# Designing a minibinder against a Microvirga porin

The target was a protein from Microvirga annotated as a porin, and the sequence used may be just one domain of it.

Target sequence: MTKIGLIVGAGLAAWLLAGSEANAADCIVPPTYINGYLSEVEGEMTVKAGKGCGFGLNGIEGAIDEAVIVQKPKVGMAGVRGLTPYYVAKPGYQGPDEFSYAFIGTGRHGGPMRVVFKRKVTVVP

The site combined strand residues (G50 to F55, M77, R81, T84, Y86, V88, A89) with neighboring loops (D26, C27, V29, G56 to N58, V75, G76, K90, P91). The binder was a 67-residue miniprotein with three helices and a short strand.

Starting binder: SSSSSDDREWRLLVAAFIALIESAARQGNFYNFSGDPEKVLKQILKSGDKEEFEKFLKEVDEDEDDD

Modelled complex:
Amino acid sequence: MTKIGLIVGAGLAAWLLAGSEANAADCIVPPTYINGYLSEVEGEMTVKAGKGCGFGLNGIEGAIDEAVIVQKPKVGMAGVRGLTPYYVAKPGYQGPDEFSYAFIGTGRHGGPMRVVFKRKVTVVP
Amino acid sequence: SSSSSDDREWRLLVAAFIALIESAARQGNFYNFSGDPEKVLKQILKSGDKEEFEKFLKEVDEDEDDD
Repeated sequence: MTKIGLIVGAGLAAWLLAGSEANAADCIVPPTYINGYLSEVEGEMTVKAGKGCGFGLNGIEGAIDEAVIVQKPKVGMAGVRGLTPYYVAKPGYQGPDEFSYAFIGTGRHGGPMRVVFKRKVTVVP
Repeated sequence: SSSSSDDREWRLLVAAFIALIESAARQGNFYNFSGDPEKVLKQILKSGDKEEFEKFLKEVDEDEDDD
């Protein structure tokens, strides 16, 4: 039994399709520019209460070995599944939140990579 | 007067979103994405597939939640 294999079962697949259909304005994450292999980047984002966001790493070459939560949110929930950091906005809440996550690995130059993203969250209805 | 029911609903919502992450990863999604885990939970409640989802919740409960 694999933990993730059961999720892909026939029953769960139908549920997942229903939840992933519309993506307009549920989660707005403006692009951020990465300034180096050992850097911190701040950005604002907007998410509807009760919805979730997953994040990737673009704009830098290298190998990602790990993703971690650096600062937990005060209101919502953040975590990592595989190499994907995520944030879920608490239902019924509207207002600010914040959290941080990092991608850790090896840059194209062969040295360490650790890029931290600090997210200033605005939760909307 | 216990807050345990609120914790369960919250954890269910997070678990549903984790399932959406896994689905997106299997489809080769490399970008930021969003999803509606509340809709997933509503479908599960209507369909009666609670046993299958309960097994998934046990997997999620093994996350490091230190209070």

All structures and outcomes here came from structure prediction, and binding was never measured. Substitutions refer to the binder, and each variant was compared with the parent sequence, meaning the best design up to that point.

## L13F, I18F and N32H

This variant ranked far lower, with no reliable pose. In the parent's first helix, L13 had rested on target G50 and P91, and I18 on target R81 and Y86. Loop residue N32 had touched target F55 and hydrogen-bonded to the G56 backbone. Rings may have crowded any of these positions.

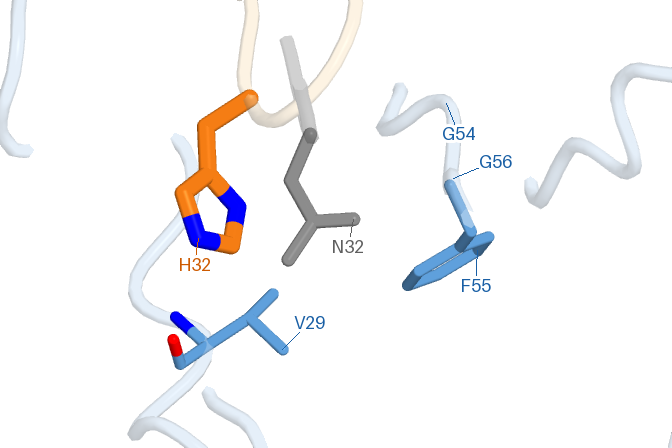
N32H beside target V29, G54, F55 and G56, with the old side chain gray, the new one orange and target residues blue. Only one of the repeated predictions is pictured each time, with dashes for its possible hydrogen bonds; the text follows the consensus of the predictions, so the two can differ.

## V14W, F33W and D63Y

The three substitutions were computed to be unfavorable, and the binder's placement became uncertain. V14 had sat against target M77 and Y86, while F33 paired its backbone with target G54. D63 had no stable contact. Tryptophan is much larger than valine, so crowding at position 14 was one possible cause.

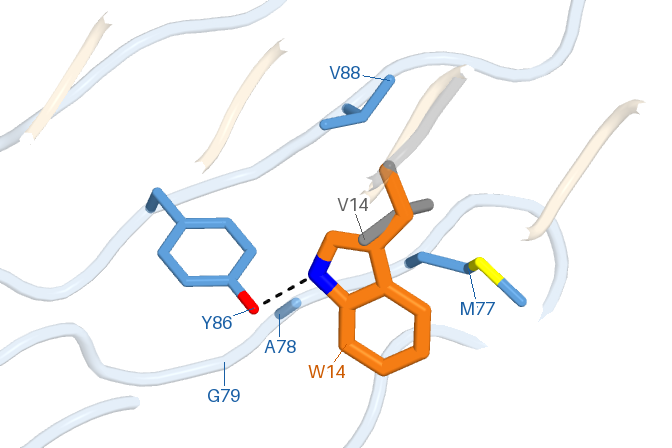
V14W near target M77, Y86 and V88.

## A15F

On its own, A15F ranked lower and left the pose unresolved. A15, in the first helix, had made no lasting target contact, so the contacts did not explain the result. A large ring might have disturbed the binder's own packing.

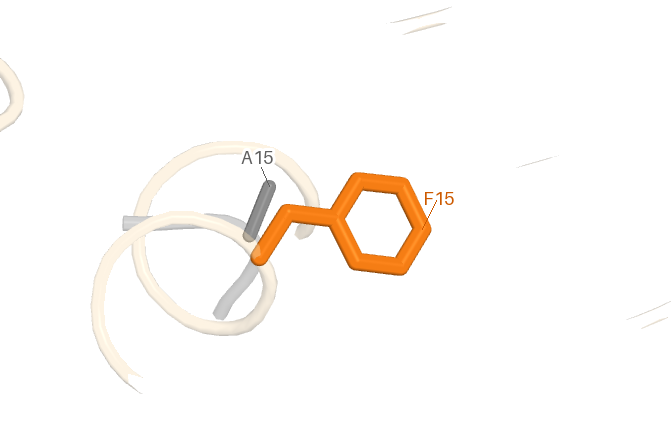
A15F, with no target residue close enough to draw.

## L13T, E22L and G35S

This set was expected to hurt, and gave no dependable complex. Threonine offered less hydrocarbon than L13 had laid against target G50 and P91. Leucine removed the negative charge beside target R81, and serine added a side chain where G35 paired with the target G52 backbone. Any of these could have mattered.

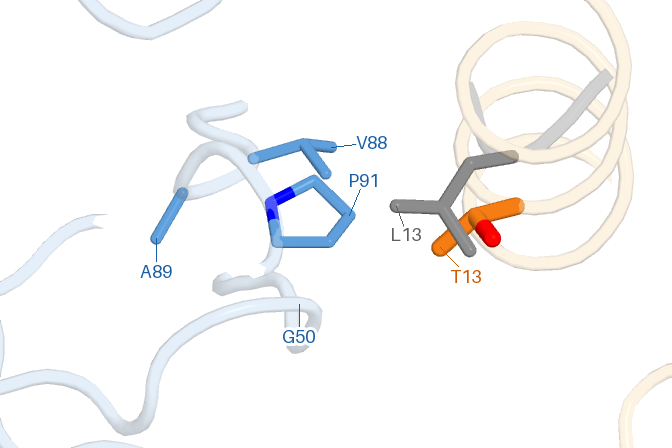
L13T near target G50, V88, A89 and P91.

## L20F and D36E

The pair ranked lower, without a trustworthy pose. L20 had touched target L16 and G19. Loop residue D36 had formed a salt bridge with target K51 and a backbone hydrogen bond with target G19. Both substitutions kept the chemical class but added size, which may have strained the fit.

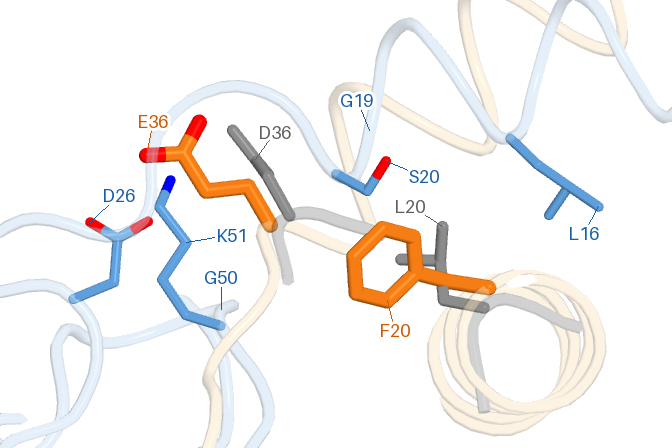
D36E and L20F overlaid on the earlier pose, near target L16, G19 and K51.

## G35L and F56L

Together these were computed to be unfavorable, and the model could not place the binder with confidence. F56, in the third helix, had contacted target I7. Both replacements for G35 had now appeared in lower-ranked variants, hinting that the pairing with target G52 suited glycine, though neither was tested alone.

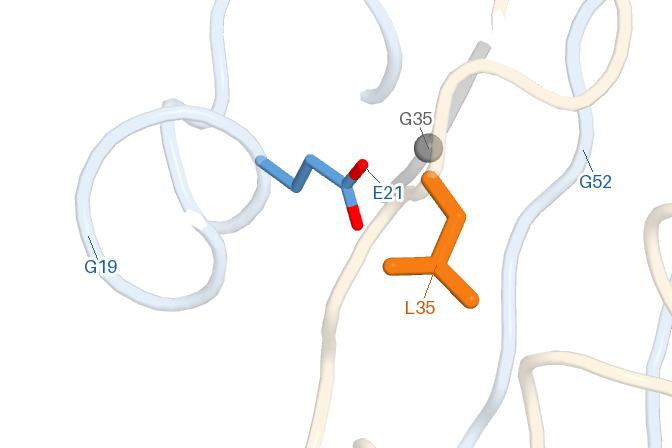
G35L near target G19, E21 and G52.

## F17Y and D66S

This variant ranked below the parent and had no clear docking position. F17 had nestled among target G52, C53, Y86 and V88, whereas D66 in the tail had no regular partner. Tyrosine's hydroxyl may have been hard to accommodate in that largely nonpolar patch.

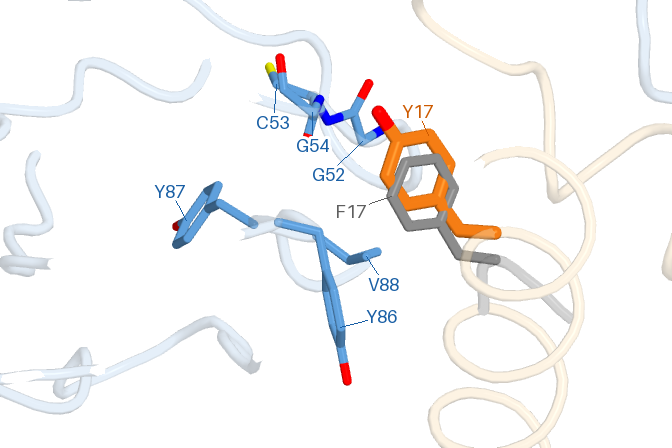
F17Y among target G52, C53, Y86 and V88.

## E22Y, R26L and P37A

These were expected to hurt, and again no reliable pose emerged. E22 had lain against target R81, R26 against target V8, and P37, at the start of the second helix, against target K51. Removing two charges and a rigid proline at once left the cause open.

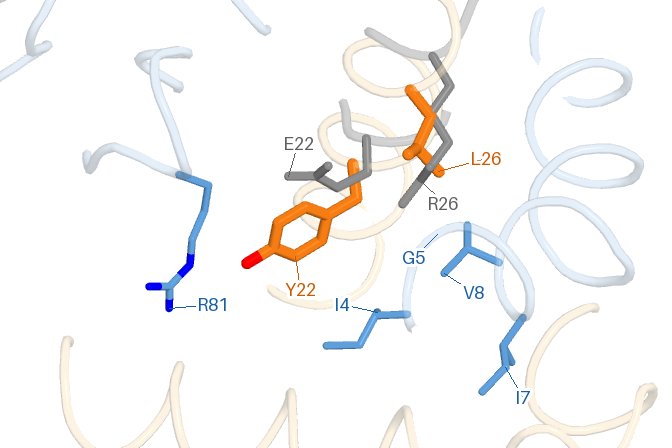
E22Y and R26L near target I4, I7, V8 and R81.

## F30R and F33I

This variant ranked higher and became the parent. F30 had only grazed target G56, but in the shifted pose R30 lay against target L57 and made backbone hydrogen bonds with L57 and N58. I33 kept the backbone bond to target G54 while losing the packing there.

Binder S34 gained a hydrogen bond to the target C27 backbone, and binder P37 and F56 reached target G50 and R81, respectively. Packing by binder L13 on target P91, L20 on L16 and E22 on R81 was lost. Longer backbone pairing plausibly helped, as might isoleucine's preference for strands, but the two effects were not separated.

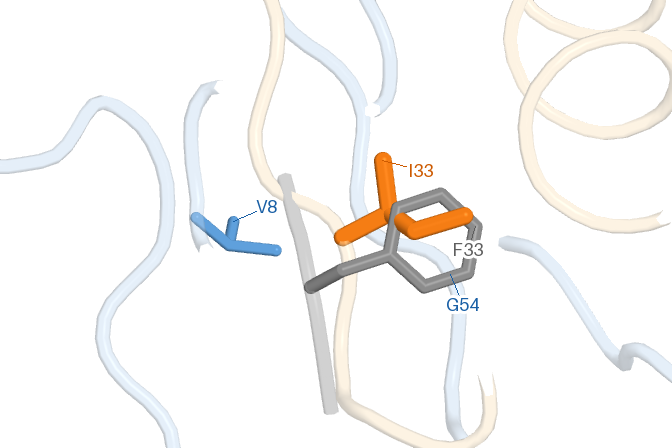
F33I near target V8 and G54, with the old binder overlaid on the new pose.

## R11L and A15F

The combination was computed to be unfavorable. L11 gained a contact with target M77 that R11 had lacked, while position 15 still had no steady partner. As the pose moved, binder E22 regained packing on target R81, but binder R30 lost its packing on target L57 and binder F56 left R81. A new hydrophobic contact was evidently not enough.

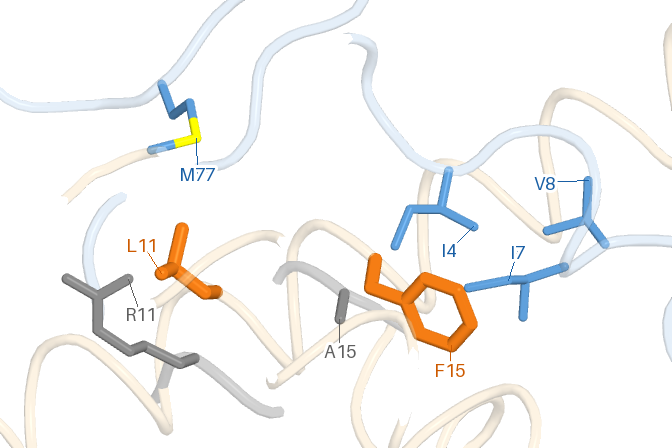
R11L and A15F near target I4, I7, V8 and M77, with the old binder overlaid on the new pose.

## V14A and R30F

This variant ranked far lower, and its pose was uncertain. Alanine trimmed the side chain that had covered target M77 and V88. Phenylalanine restored the original residue at position 30, where arginine had engaged target L57 and N58. Both the helix and the loop may have lost support.

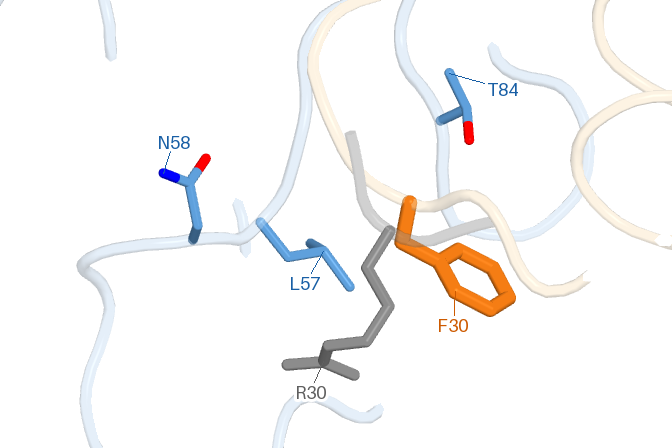
R30F near target L57, N58 and T84.

## F17E and E64R

These substitutions were expected to hurt badly, and yielded no credible complex. F17 had contacted target G52, C53, G54, Y86 and V88, while E64 only brushed target M77. Burying a carboxylate in place of the ring was the likelier problem, consistent with the earlier variant that put a polar group there.

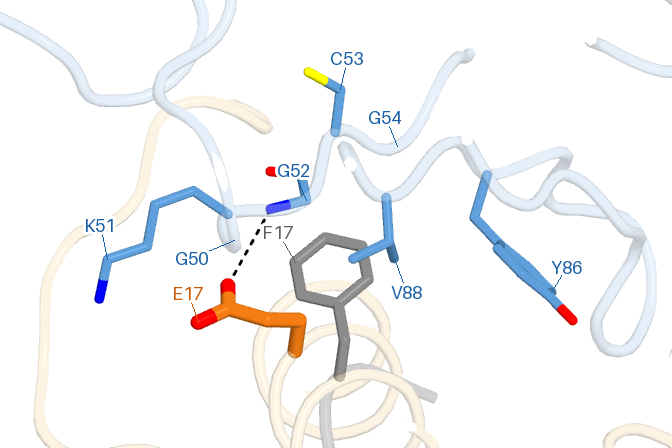
F17E among target G52, C53, G54, Y86 and V88.

## L12I

L12I was computed to be favorable and was carried forward. Neither side chain held a steady target contact, so the effect was probably indirect, perhaps through helix packing. The pose shifted: binder L20 returned to target L16, and binder S23 gained a hydrogen bond to the target A13 backbone. Binder E22 traded its salt bridge with target R81 for packing, and binder P37 left target G50.

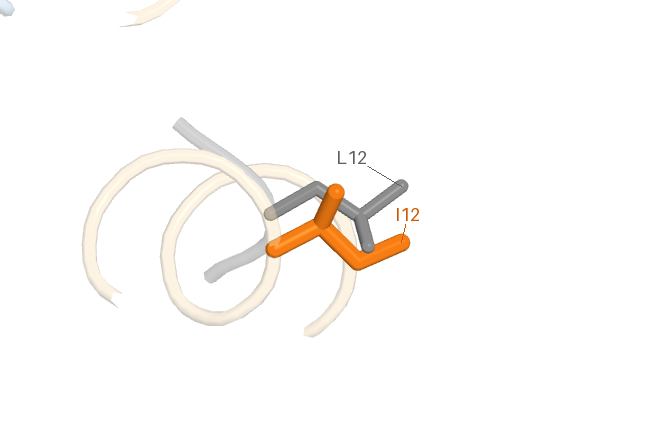
L12I, with the old binder overlaid on the new pose and no target residue close enough to draw.

## A15F, A24K and N32L

The trio ranked far lower. F15 now reached target I4, but K24 lost alanine's contact with target L17 and barely met target S20. L32 lay against target V29 and F55, giving up asparagine's hydrogen bond to the G56 backbone, which a leucine side chain cannot make.

In the altered pose, binder S23 and Q27 lost their contacts with target A13. Gains elsewhere, including a restored salt bridge from binder E22 to target R81, did not compensate. The missing hydrogen bonds may have contributed, though A15F had also ranked lower alone.

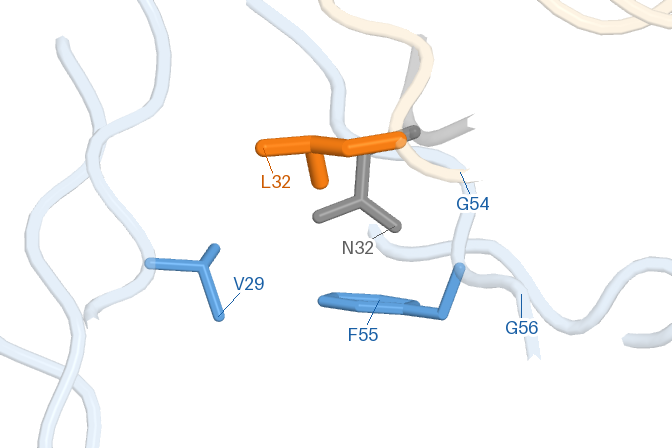
N32L beside target V29, G54, F55 and G56.

## I21A, S23P and F56D

This set was computed to be strongly unfavorable, with no settled pose. I21 had covered target R81, T84 and Y86, and F56 had leaned on target R81. S23 had hydrogen-bonded to the backbone of target L12 and A13. Shrinking two hydrophobic side chains and putting proline into a helix offered several possible explanations.

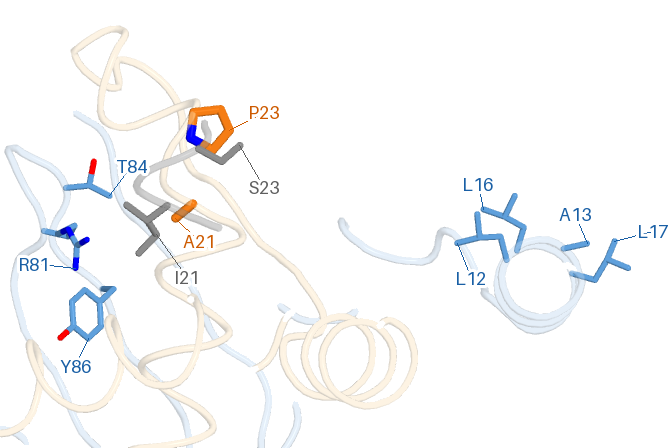
S23P and I21A near target L12, A13, L16, R81, T84 and Y86.

## A19W, D49K and E64W

These three were expected to help, and the variant became the parent. The direct contacts did not show why. W19 and K49 had no consistent partners, whereas A19 had grazed target L16 and D49 had touched target V8. W64 only skimmed target M77 and Y86, where E64 had rested on M77.

The pose shifted, with binder E22 exchanging its packing on target R81 for a salt bridge. Binder I21 lost R81, and binder L20 lost target L16. The substitutions may have acted through the binder's own fold, and none could be credited individually.

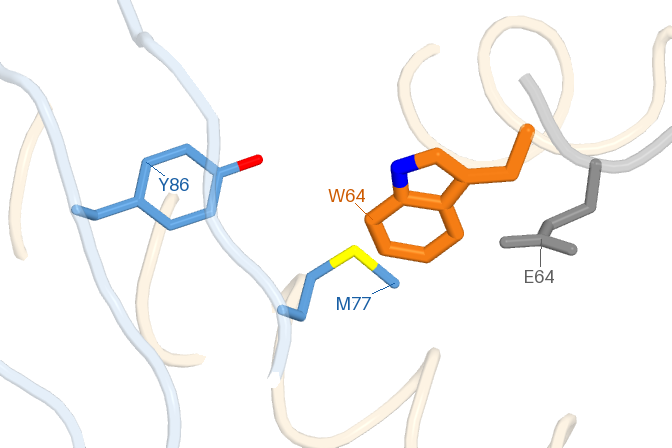
E64W near target M77 and Y86, with the old binder overlaid on the new pose.

## R30S

This single substitution ranked far lower. Serine kept the backbone hydrogen bond to target L57, but lost the packing on L57 and the backbone bond to target N58. Binder I21 and P37 picked up target R81 and G50 as the pose moved. Arginine's long, flexible side chain probably helped seat the loop in a way that neither serine nor phenylalanine reproduced.

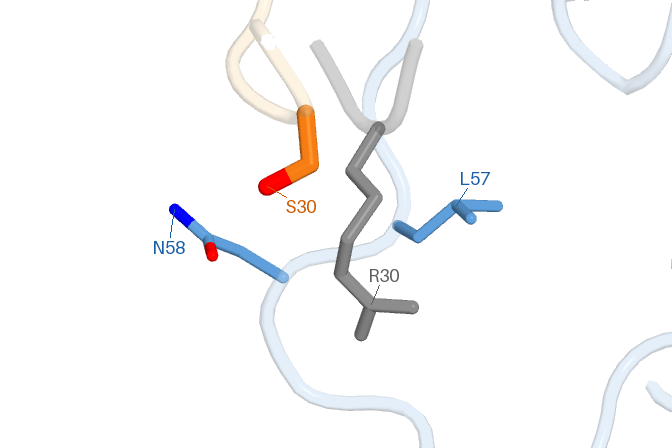
R30S beside target L57 and N58.

## W10F and Y31G

The pair ranked about level with the parent, which was retained. F10 kept tryptophan's contacts with target G76, M77, K90 and P91, and added V88 and A89. G31 only brushed target G56 and N58, where Y31 had packed on N58. Binder R30 lost its L57 packing and N58 bond, while binder V14, E22 and P37 gained packing on target Y86, R81 and G50, respectively. Gains and losses may have canceled.

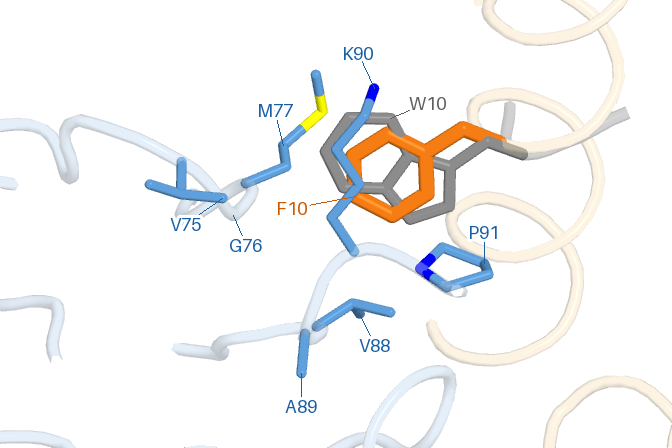
W10F among target G76, M77, V88, A89, K90 and P91.

## The final design

The best design carried L12I, A19W, F30R, F33I, D49K and E64W. It ranked far higher than the start, and its interface was predicted with confidence.

Final binder: SSSSSDDREWRILVAAFIWLIESAARQGNRYNISGDPEKVLKQILKSGKKEEFEKFLKEVDEDWDDD

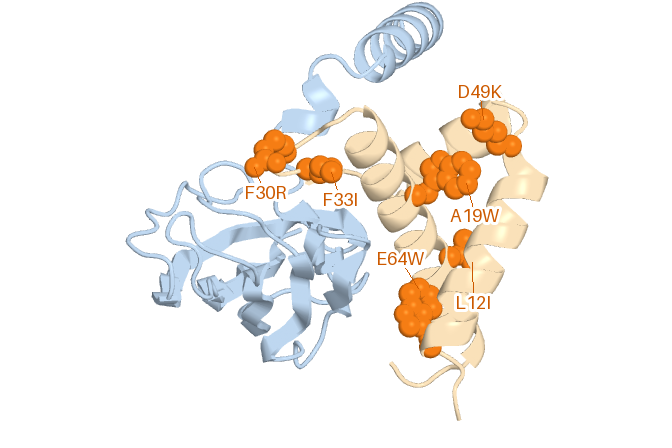
The final complex, with the target pale blue, the binder pale orange and side chains that differ from the start as orange spheres.

## What this target wants from a binder

The predictions favored a hydrophobic helix face. Binder W10 covered target G76, M77, K90 and P91, and phenylalanine appeared tolerable there. Binder V14 met target M77 and V88, and F17 lay among target G52, C53, Y86 and V88. Binder I18 and I21 flanked target Y86. Target R81 took salt bridges from binder E22 and E59, plus packing from I18 and F56.

They also favored backbone pairing, from binder R30 to target L57 and N58, I33 to G54, and G35 to G52. Binder N32 and S34 supplied polar side chains for the backbone of target G56 and C27, while D36 and P37 rested on target K51. Arginine at position 30 had the clearest support. Isoleucine at position 12 also helped on its own, despite lying outside the interface.

The clearest substitutions to avoid were R30S and A15F. Evidence from combined substitutions also argued, less firmly, against polar groups at position 17, large size changes at 14, 18 or 21, replacing N32 or G35, and removing the negative charge at 22.